Mutating a minibinder against a glutaredoxin-like domain

The target is a glutaredoxin-like domain (DUF836) from Moraxella cuniculi, and the binder has 65 residues.

Target sequence: MSTILSPSTRLILAQLNTNKHLLSHAHPDGTQIIAEILACFTTTHAAKTWYLLGTDGCHLCQIATQTVNQALSIITNPPTLATLDLSDSSDLLLVDMLGSSIPILIANNRLLCYPFGLMDITQIINP

Starting design: SEELFRRVLRRFKENPGDGREEVRSELLAQGFSEDEVDEALDAARDELFREHHPEAREKLRRILQ

This is the structural model for those sequences.
Amino acid sequence: MSTILSPSTRLILAQLNTNKHLLSHAHPDGTQIIAEILACFTTTHAAKTWYLLGTDGCHLCQIATQTVNQALSIITNPPTLATLDLSDSSDLLLVDMLGSSIPILIANNRLLCYPFGLMDITQIINP
Amino acid sequence: SEELFRRVLRRFKENPGDGREEVRSELLAQGFSEDEVDEALDAARDELFREHHPEAREKLRRILQ
Repeated sequence: MSTILSPSTRLILAQLNTNKHLLSHAHPDGTQIIAEILACFTTTHAAKTWYLLGTDGCHLCQIATQTVNQALSIITNPPTLATLDLSDSSDLLLVDMLGSSIPILIANNRLLCYPFGLMDITQIINP
Repeated sequence: SEELFRRVLRRFKENPGDGREEVRSELLAQGFSEDEVDEALDAARDELFREHHPEAREKLRRILQ
């Protein structure tokens, strides 16, 4: 039984259900929160990678992927977009805390909960 | 209001590339209050999730049990 999420990260993530935009802007602990989220998954760390967190049976995740790909199409040397399945998390608390917020875009030390569009994504490209 | 909720929900369904910020900015410019707009956006998001994620919601619920 591994507990990857620190108490401070758990407190902040618990707030997402009532404040979906908490991490769409710079947050003092944003880098740590995102690193802890990503540590719940088996990922090959590659520089310049964005993650779309969803799960199988998530129709909005398909739409979100299309929207992110549109935003990336206008970037010179864009990041790689990788997908993560929330059900694959090694920490079940993450599944509980984020399950009602997917699809989630993890990019540039930001966490965007759906719905997000080109304007929302552009803001994290050019903060 | 129910009318604003329905308008926002229709917008998200018919314009998948328009996210929260596009719709929020438009409604604020039309004179709606921040509270009205944010309530409608949150309600429409919850309805989208309910309508489009029944298998995903059940899968995740089972994992937590």

Every structure and binding effect described here comes from computation, not measurement.

The starting binder has four helices. Phe12 in helix 1 and Arg45 in helix 3 lie against the target's loop residue Pro115, while helix 2 reaches target His21, Met119 and Asp120. Binder His53, in the loop after helix 3, meets target Cys58, Leu60 and Ile102. Helix 4 lays leucines against target Val95 and forms salt bridges with target Asp56 and Asp85.

Each step mutates the reference, the best design so far, which is replaced only when a step improves on it.

1. What does Arg45Gln/Phe49Asn do in helix 3? Prediction: the modelled interaction gets stronger, and both mutations are kept. Gln45 gives up arginine's hydrogen bonds to the target backbone but stays against Pro115, and Asn49 touches target Ser100 as phenylalanine did. Removing a positive charge near target Lys20 may help, though neither mutation is tested alone.

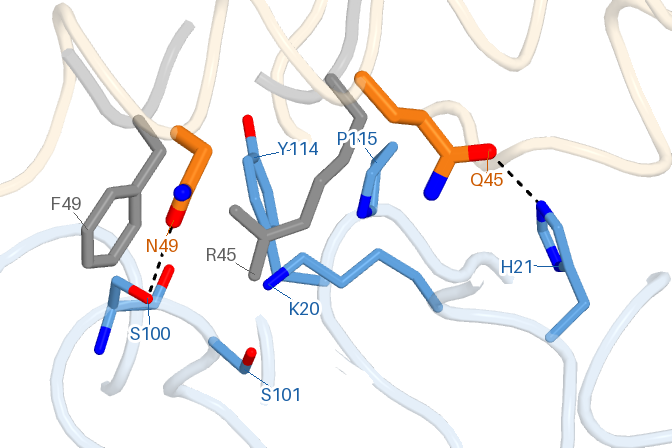
Arg45Gln/Phe49Asn near target Lys20, Ser100 and Pro115, with the old binder overlaid on the new pose, old side chains gray, new ones orange and target residues blue. Only one of the repeated predictions is pictured each time, with dashes for its possible hydrogen bonds; the discussion ignores those that don't recur across predictions.

2. How does Gly19Phe/Arg20Gly fare at the start of helix 2? Prediction: the pair is strongly deleterious. Phe19 gains contact with target Tyr114 and Pro115, but Gly20 loses arginine's hold on target His21, and binder Phe12 leaves Pro115. Moving the glycine may distort this turn.

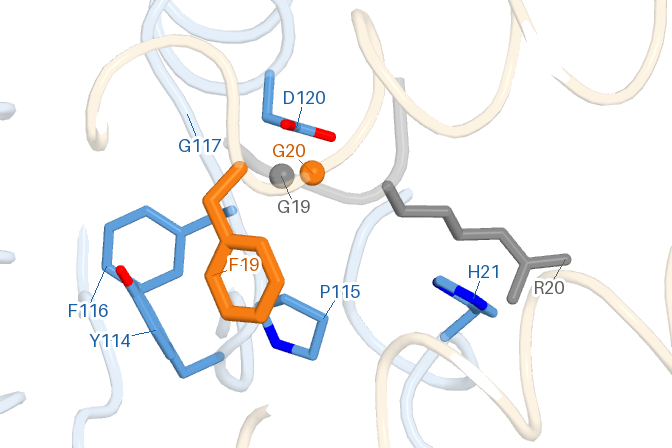
Gly19Phe/Arg20Gly with target His21, Tyr114, Pro115 and Asp120.

3. Does Asp46Glu matter in helix 3? Prediction: it is neutral. Aspartate only grazes target Asn17, and glutamate brushes Asn17 and Thr18, keeping the charge while adding no firm contact.

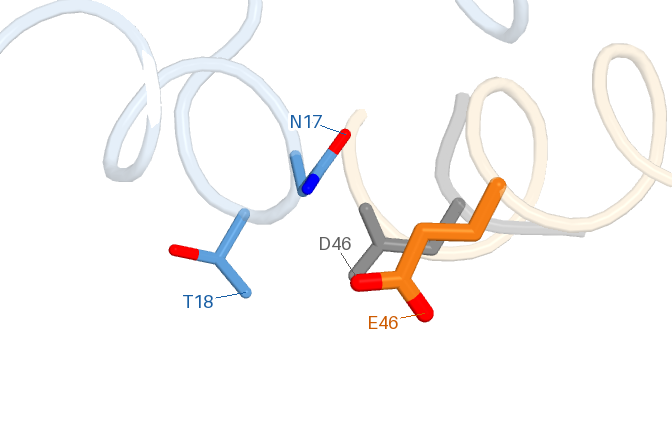
Asp46Glu with target Asn17 and Thr18.

4. What follows from Lys59Thr in helix 4? Prediction: the modelled interaction is essentially unchanged, so lysine stays. Threonine loses the hydrogen bond to target Thr55 and the salt bridges to Asp56 and Asp85. These apparently contribute little overall, as is common for ion pairs competing with water.

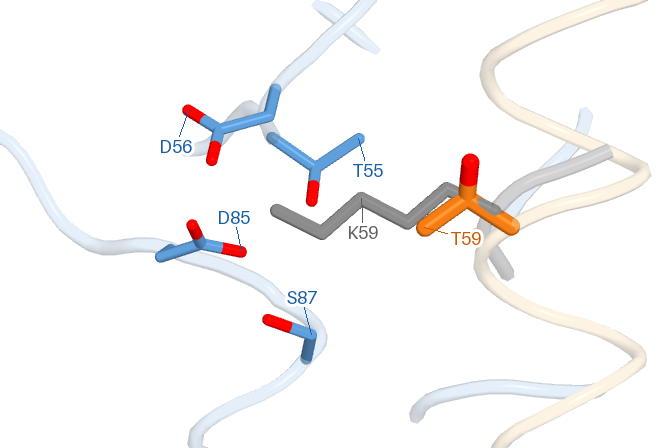
Lys59Thr with target Thr55, Asp56 and Asp85.

5. What about Glu22Asn in helix 2? Prediction: the modelled interaction gets weaker. Glutamate rests against target Gly117 and Met119 and hydrogen-bonds to the backbone of Leu118 and Met119. The shorter asparagine hardly reaches Met119, a loss that seems to outweigh removing a negative charge near target Asp120.

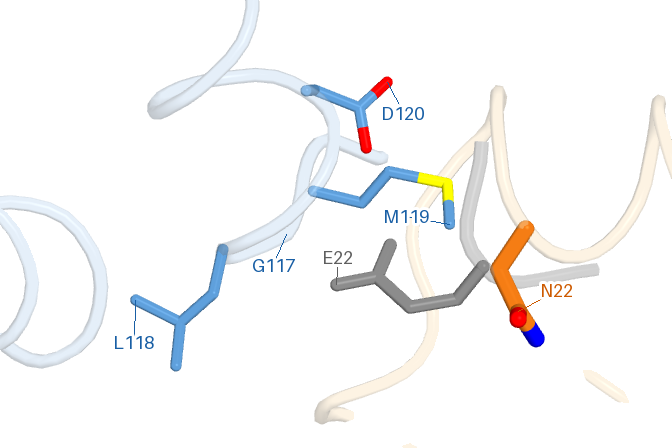
Glu22Asn with target Gly117, Leu118, Met119 and Asp120.

6. What does His53Asn do in the loop after helix 3? Prediction: it is beneficial and enters the reference. Asparagine keeps histidine's contact with target Leu60 and its hydrogen bond to the Ile102 backbone, while adding contact with target Cys58 and a bond to the target's His59 backbone. A compact amide, able to donate and accept hydrogen bonds, probably fits this site better.

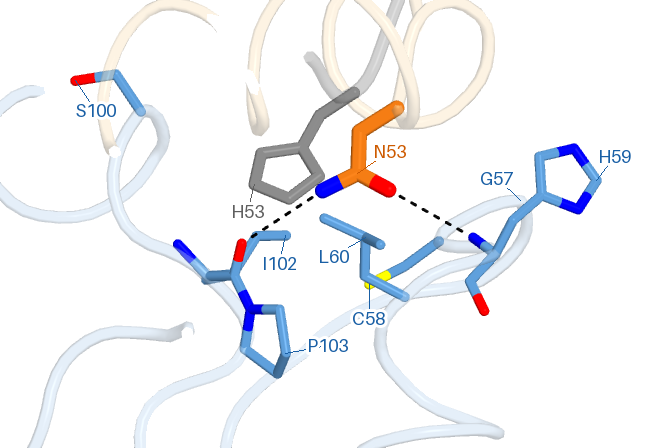
His53Asn with target Cys58, His59, Leu60 and Ile102.

7. How does helix 3 take Leu48Asn? Prediction: the modelled interaction gets weaker. Leucine lies against target Tyr114 and Pro115, whereas asparagine leaves both and only skims target Leu60. Those rings likely prefer a nonpolar partner.

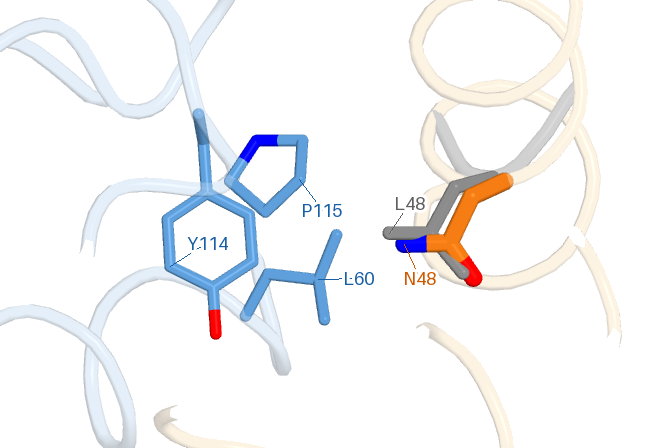
Leu48Asn with target Leu60, Tyr114 and Pro115.

8. Does Leu60Met make a difference in helix 4? Prediction: it is neutral, and leucine remains. Methionine retains target Thr55, Leu86 and Val95 but loses Ser87 and Gly99, so another flexible, nonpolar side chain appears adequate.

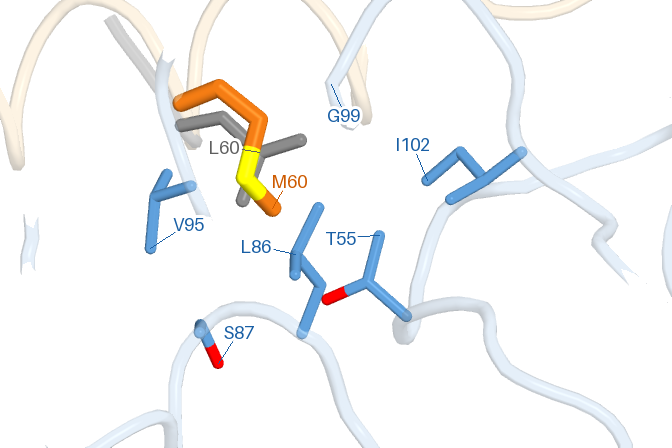
Leu60Met with target Thr55, Leu86, Ser87, Val95 and Gly99.

9. What happens with Lys59His in helix 4? Prediction: the modelled interaction gets stronger, and histidine is carried forward. Lysine's salt bridges and hydrogen bonds give way to a ring resting on target Thr55, while binder Gln45 and Asn53 gain bonds to the target backbone. Since threonine also removed the charge without benefit, the ring's fit may be what helps.

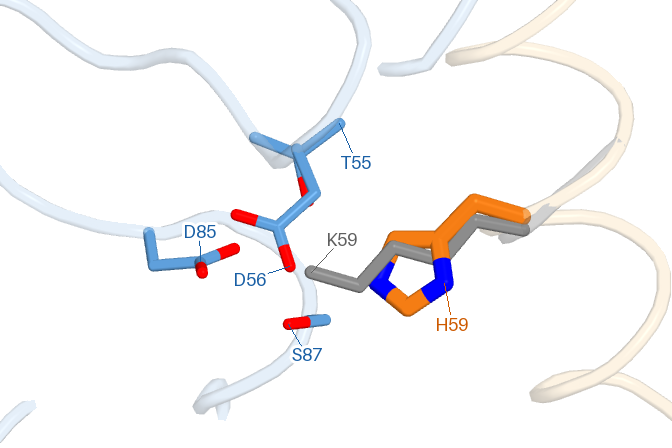
Lys59His with target Thr55, Asp56, Asp85 and Ser87.

10. What comes of Asp42Asn/His52Tyr in helix 3? Prediction: the pair is beneficial and joins the reference. Asn42 keeps aspartate's contacts with the target loop from Thr18 to Lys20 and adds a hydrogen bond to the Thr18 backbone, plausibly because an amide can donate one. Tyr52 meets target Leu60 as histidine did. Their separate contributions are unknown.

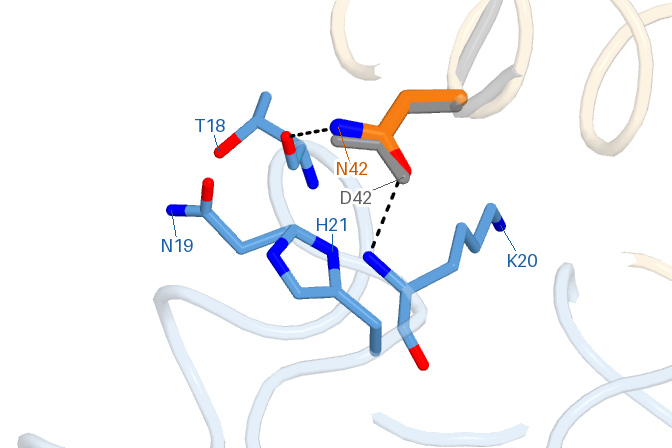
Asp42Asn with target Thr18, Asn19, Lys20 and His21.

11. How does Gln45Leu/Leu60Phe fare across helices 3 and 4? Prediction: the modelled interaction gets much weaker. Leu45 still touches target Lys20 and Pro115 but cannot make glutamine's hydrogen bonds to the Cys113 and Tyr114 backbone. Phe60 keeps leucine's contacts and also reaches target Ile102. Lost bonds, crowding by the ring, or both could be responsible.

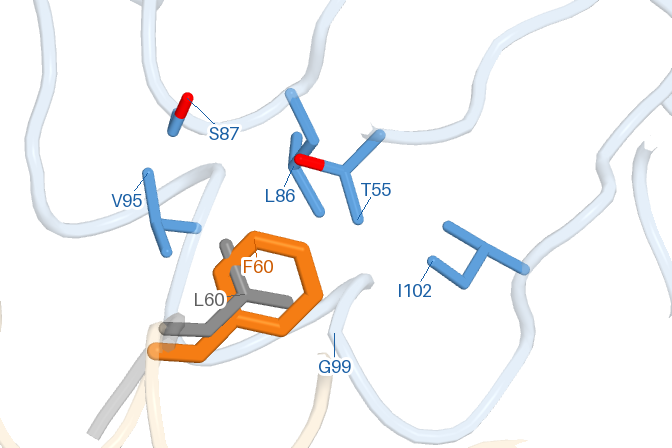
Leu60Phe with target Thr55, Leu86, Val95 and Ile102.

12. What does Leu48Asp do in helix 3? Prediction: it is strongly deleterious. Contact with target Tyr114 and Pro115 disappears, and binder Arg20 loses its hydrogen bond to target His21. Together with step 7, this suggests that polarity suits the site poorly and a negative charge even less.

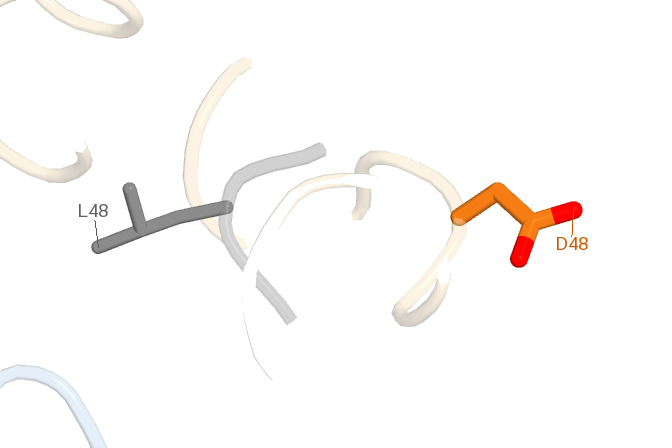
Leu48Asp with the old binder overlaid on the new pose and no target residue close enough to draw.

13. What is the effect of Phe12Trp/His59Lys in helices 1 and 4? Prediction: the modelled interaction gets weaker. Trp12 touches target Pro115 as phenylalanine did, and Lys59 trades the ring's packing for its former hydrogen bonds and salt bridges. This agrees with step 9, although tryptophan may share the cost.

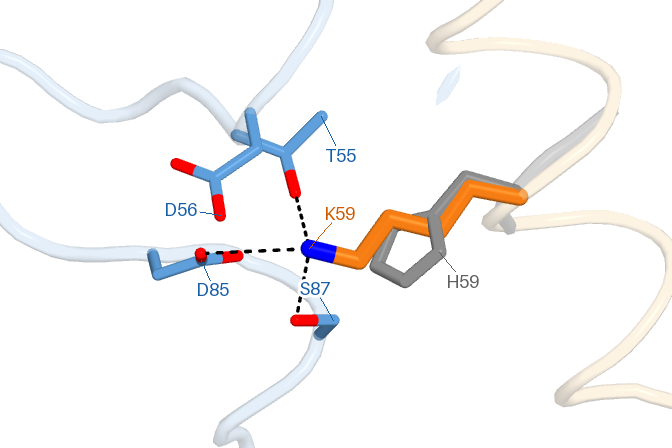
His59Lys with target Thr55, Asp56, Asp85 and Ser87.

14. How does helix 4 respond to Arg57Tyr? Prediction: the mutation is deleterious. Arginine hydrogen-bonds to target Ser100, while the stiffer tyrosine finds no lasting contact, which probably explains the loss.

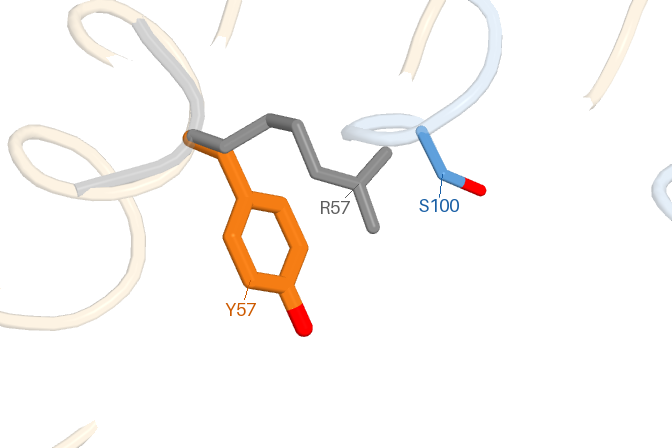
Arg57Tyr with target Ser100.

15. What about Leu64Trp near the end of helix 4? Prediction: the modelled interaction gets weaker. Tryptophan keeps leucine's contacts with target Leu92 and Asp96 but loses Val95, and binder Glu55 and His59 each shed a contact. The large ring may nudge the helix out of place.

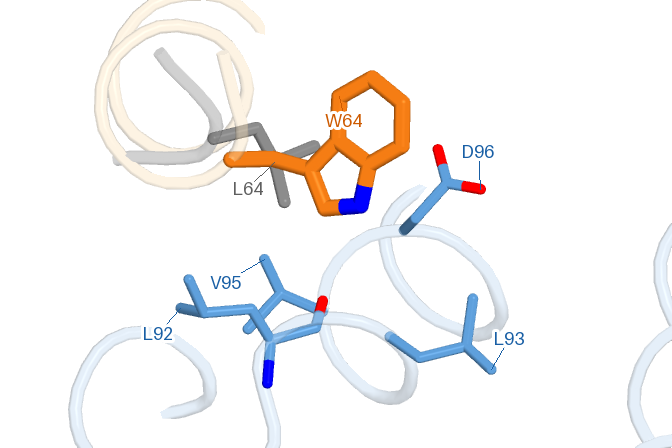
Leu64Trp with target Leu92, Val95 and Asp96.

16. What does Asn53Lys do in the loop after helix 3? Prediction: it is strongly deleterious. Asparagine's hydrogen bonds to the backbone of target His59, Leu60 and Ile102 vanish, and lysine touches only target Ser100. It seems too long for a site that accepts histidine and favors asparagine.

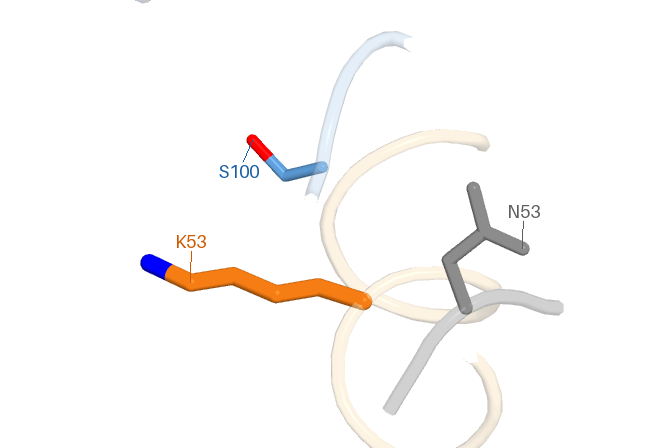
Asn53Lys with target Ser100, the old binder overlaid on the new pose.

17. Does Pro16Met/Glu21Arg, in the first loop and helix 2, change anything? Prediction: the pair is neutral and is not kept. Met16 preserves proline's contacts with target Ile63 and Tyr114, and Arg21 preserves glutamate's with target Met119, Asp120 and Gln123. Removing the like charge near Asp120 yields no evident gain in this pairing.

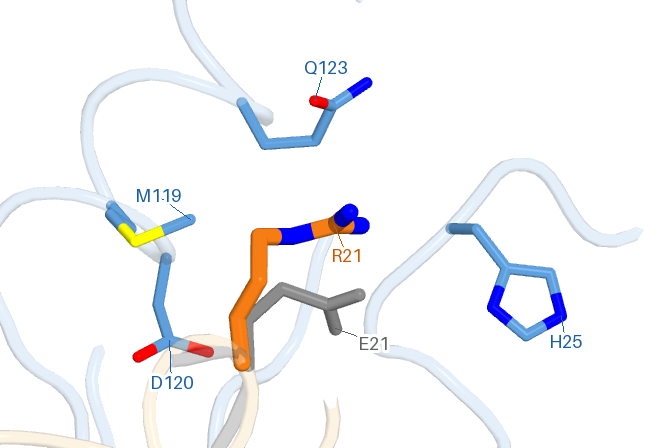
Glu21Arg with target Met119, Asp120 and Gln123.

The best design is the reference from step 10, carrying Asp42Asn/Arg45Gln/Phe49Asn/His52Tyr/His53Asn/Lys59His. Its modelled interaction is much stronger than the starting design's, and its interface is predicted with confidence.

Final design: SEELFRRVLRRFKENPGDGREEVRSELLAQGFSEDEVDEALNAAQDELNREYNPEAREHLRRILQ

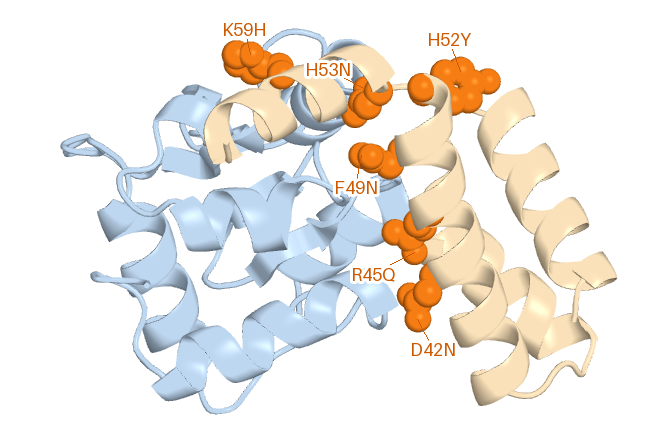
The final complex, with the target pale blue, the binder pale orange and side chains that differ from the start as orange spheres.

For this target, the predictions favor amides facing exposed backbone. The clearest case is binder Asn53, beside target Cys58 and Ile102. Asn42 and Gln45 play similar roles at the target's Thr18 and Tyr114 loops, though each arrived in a pair.

They also favor moderately sized nonpolar side chains: binder Leu48 against target Tyr114 and Pro115, and leucine or methionine at 60 with Leu64 around target Val95. Binder position 59 does best with histidine against target Thr55, while Arg57 and Glu22 appear useful for their polar reach.

The predictions argue against asparagine or aspartate at binder position 48, lysine at 53, tyrosine at 57, tryptophan at 64 and asparagine at 22, as well as the pairs Gly19Phe/Arg20Gly and Gln45Leu/Leu60Phe. Neither extra bulk nor salt bridges reliably strengthen the modelled interaction.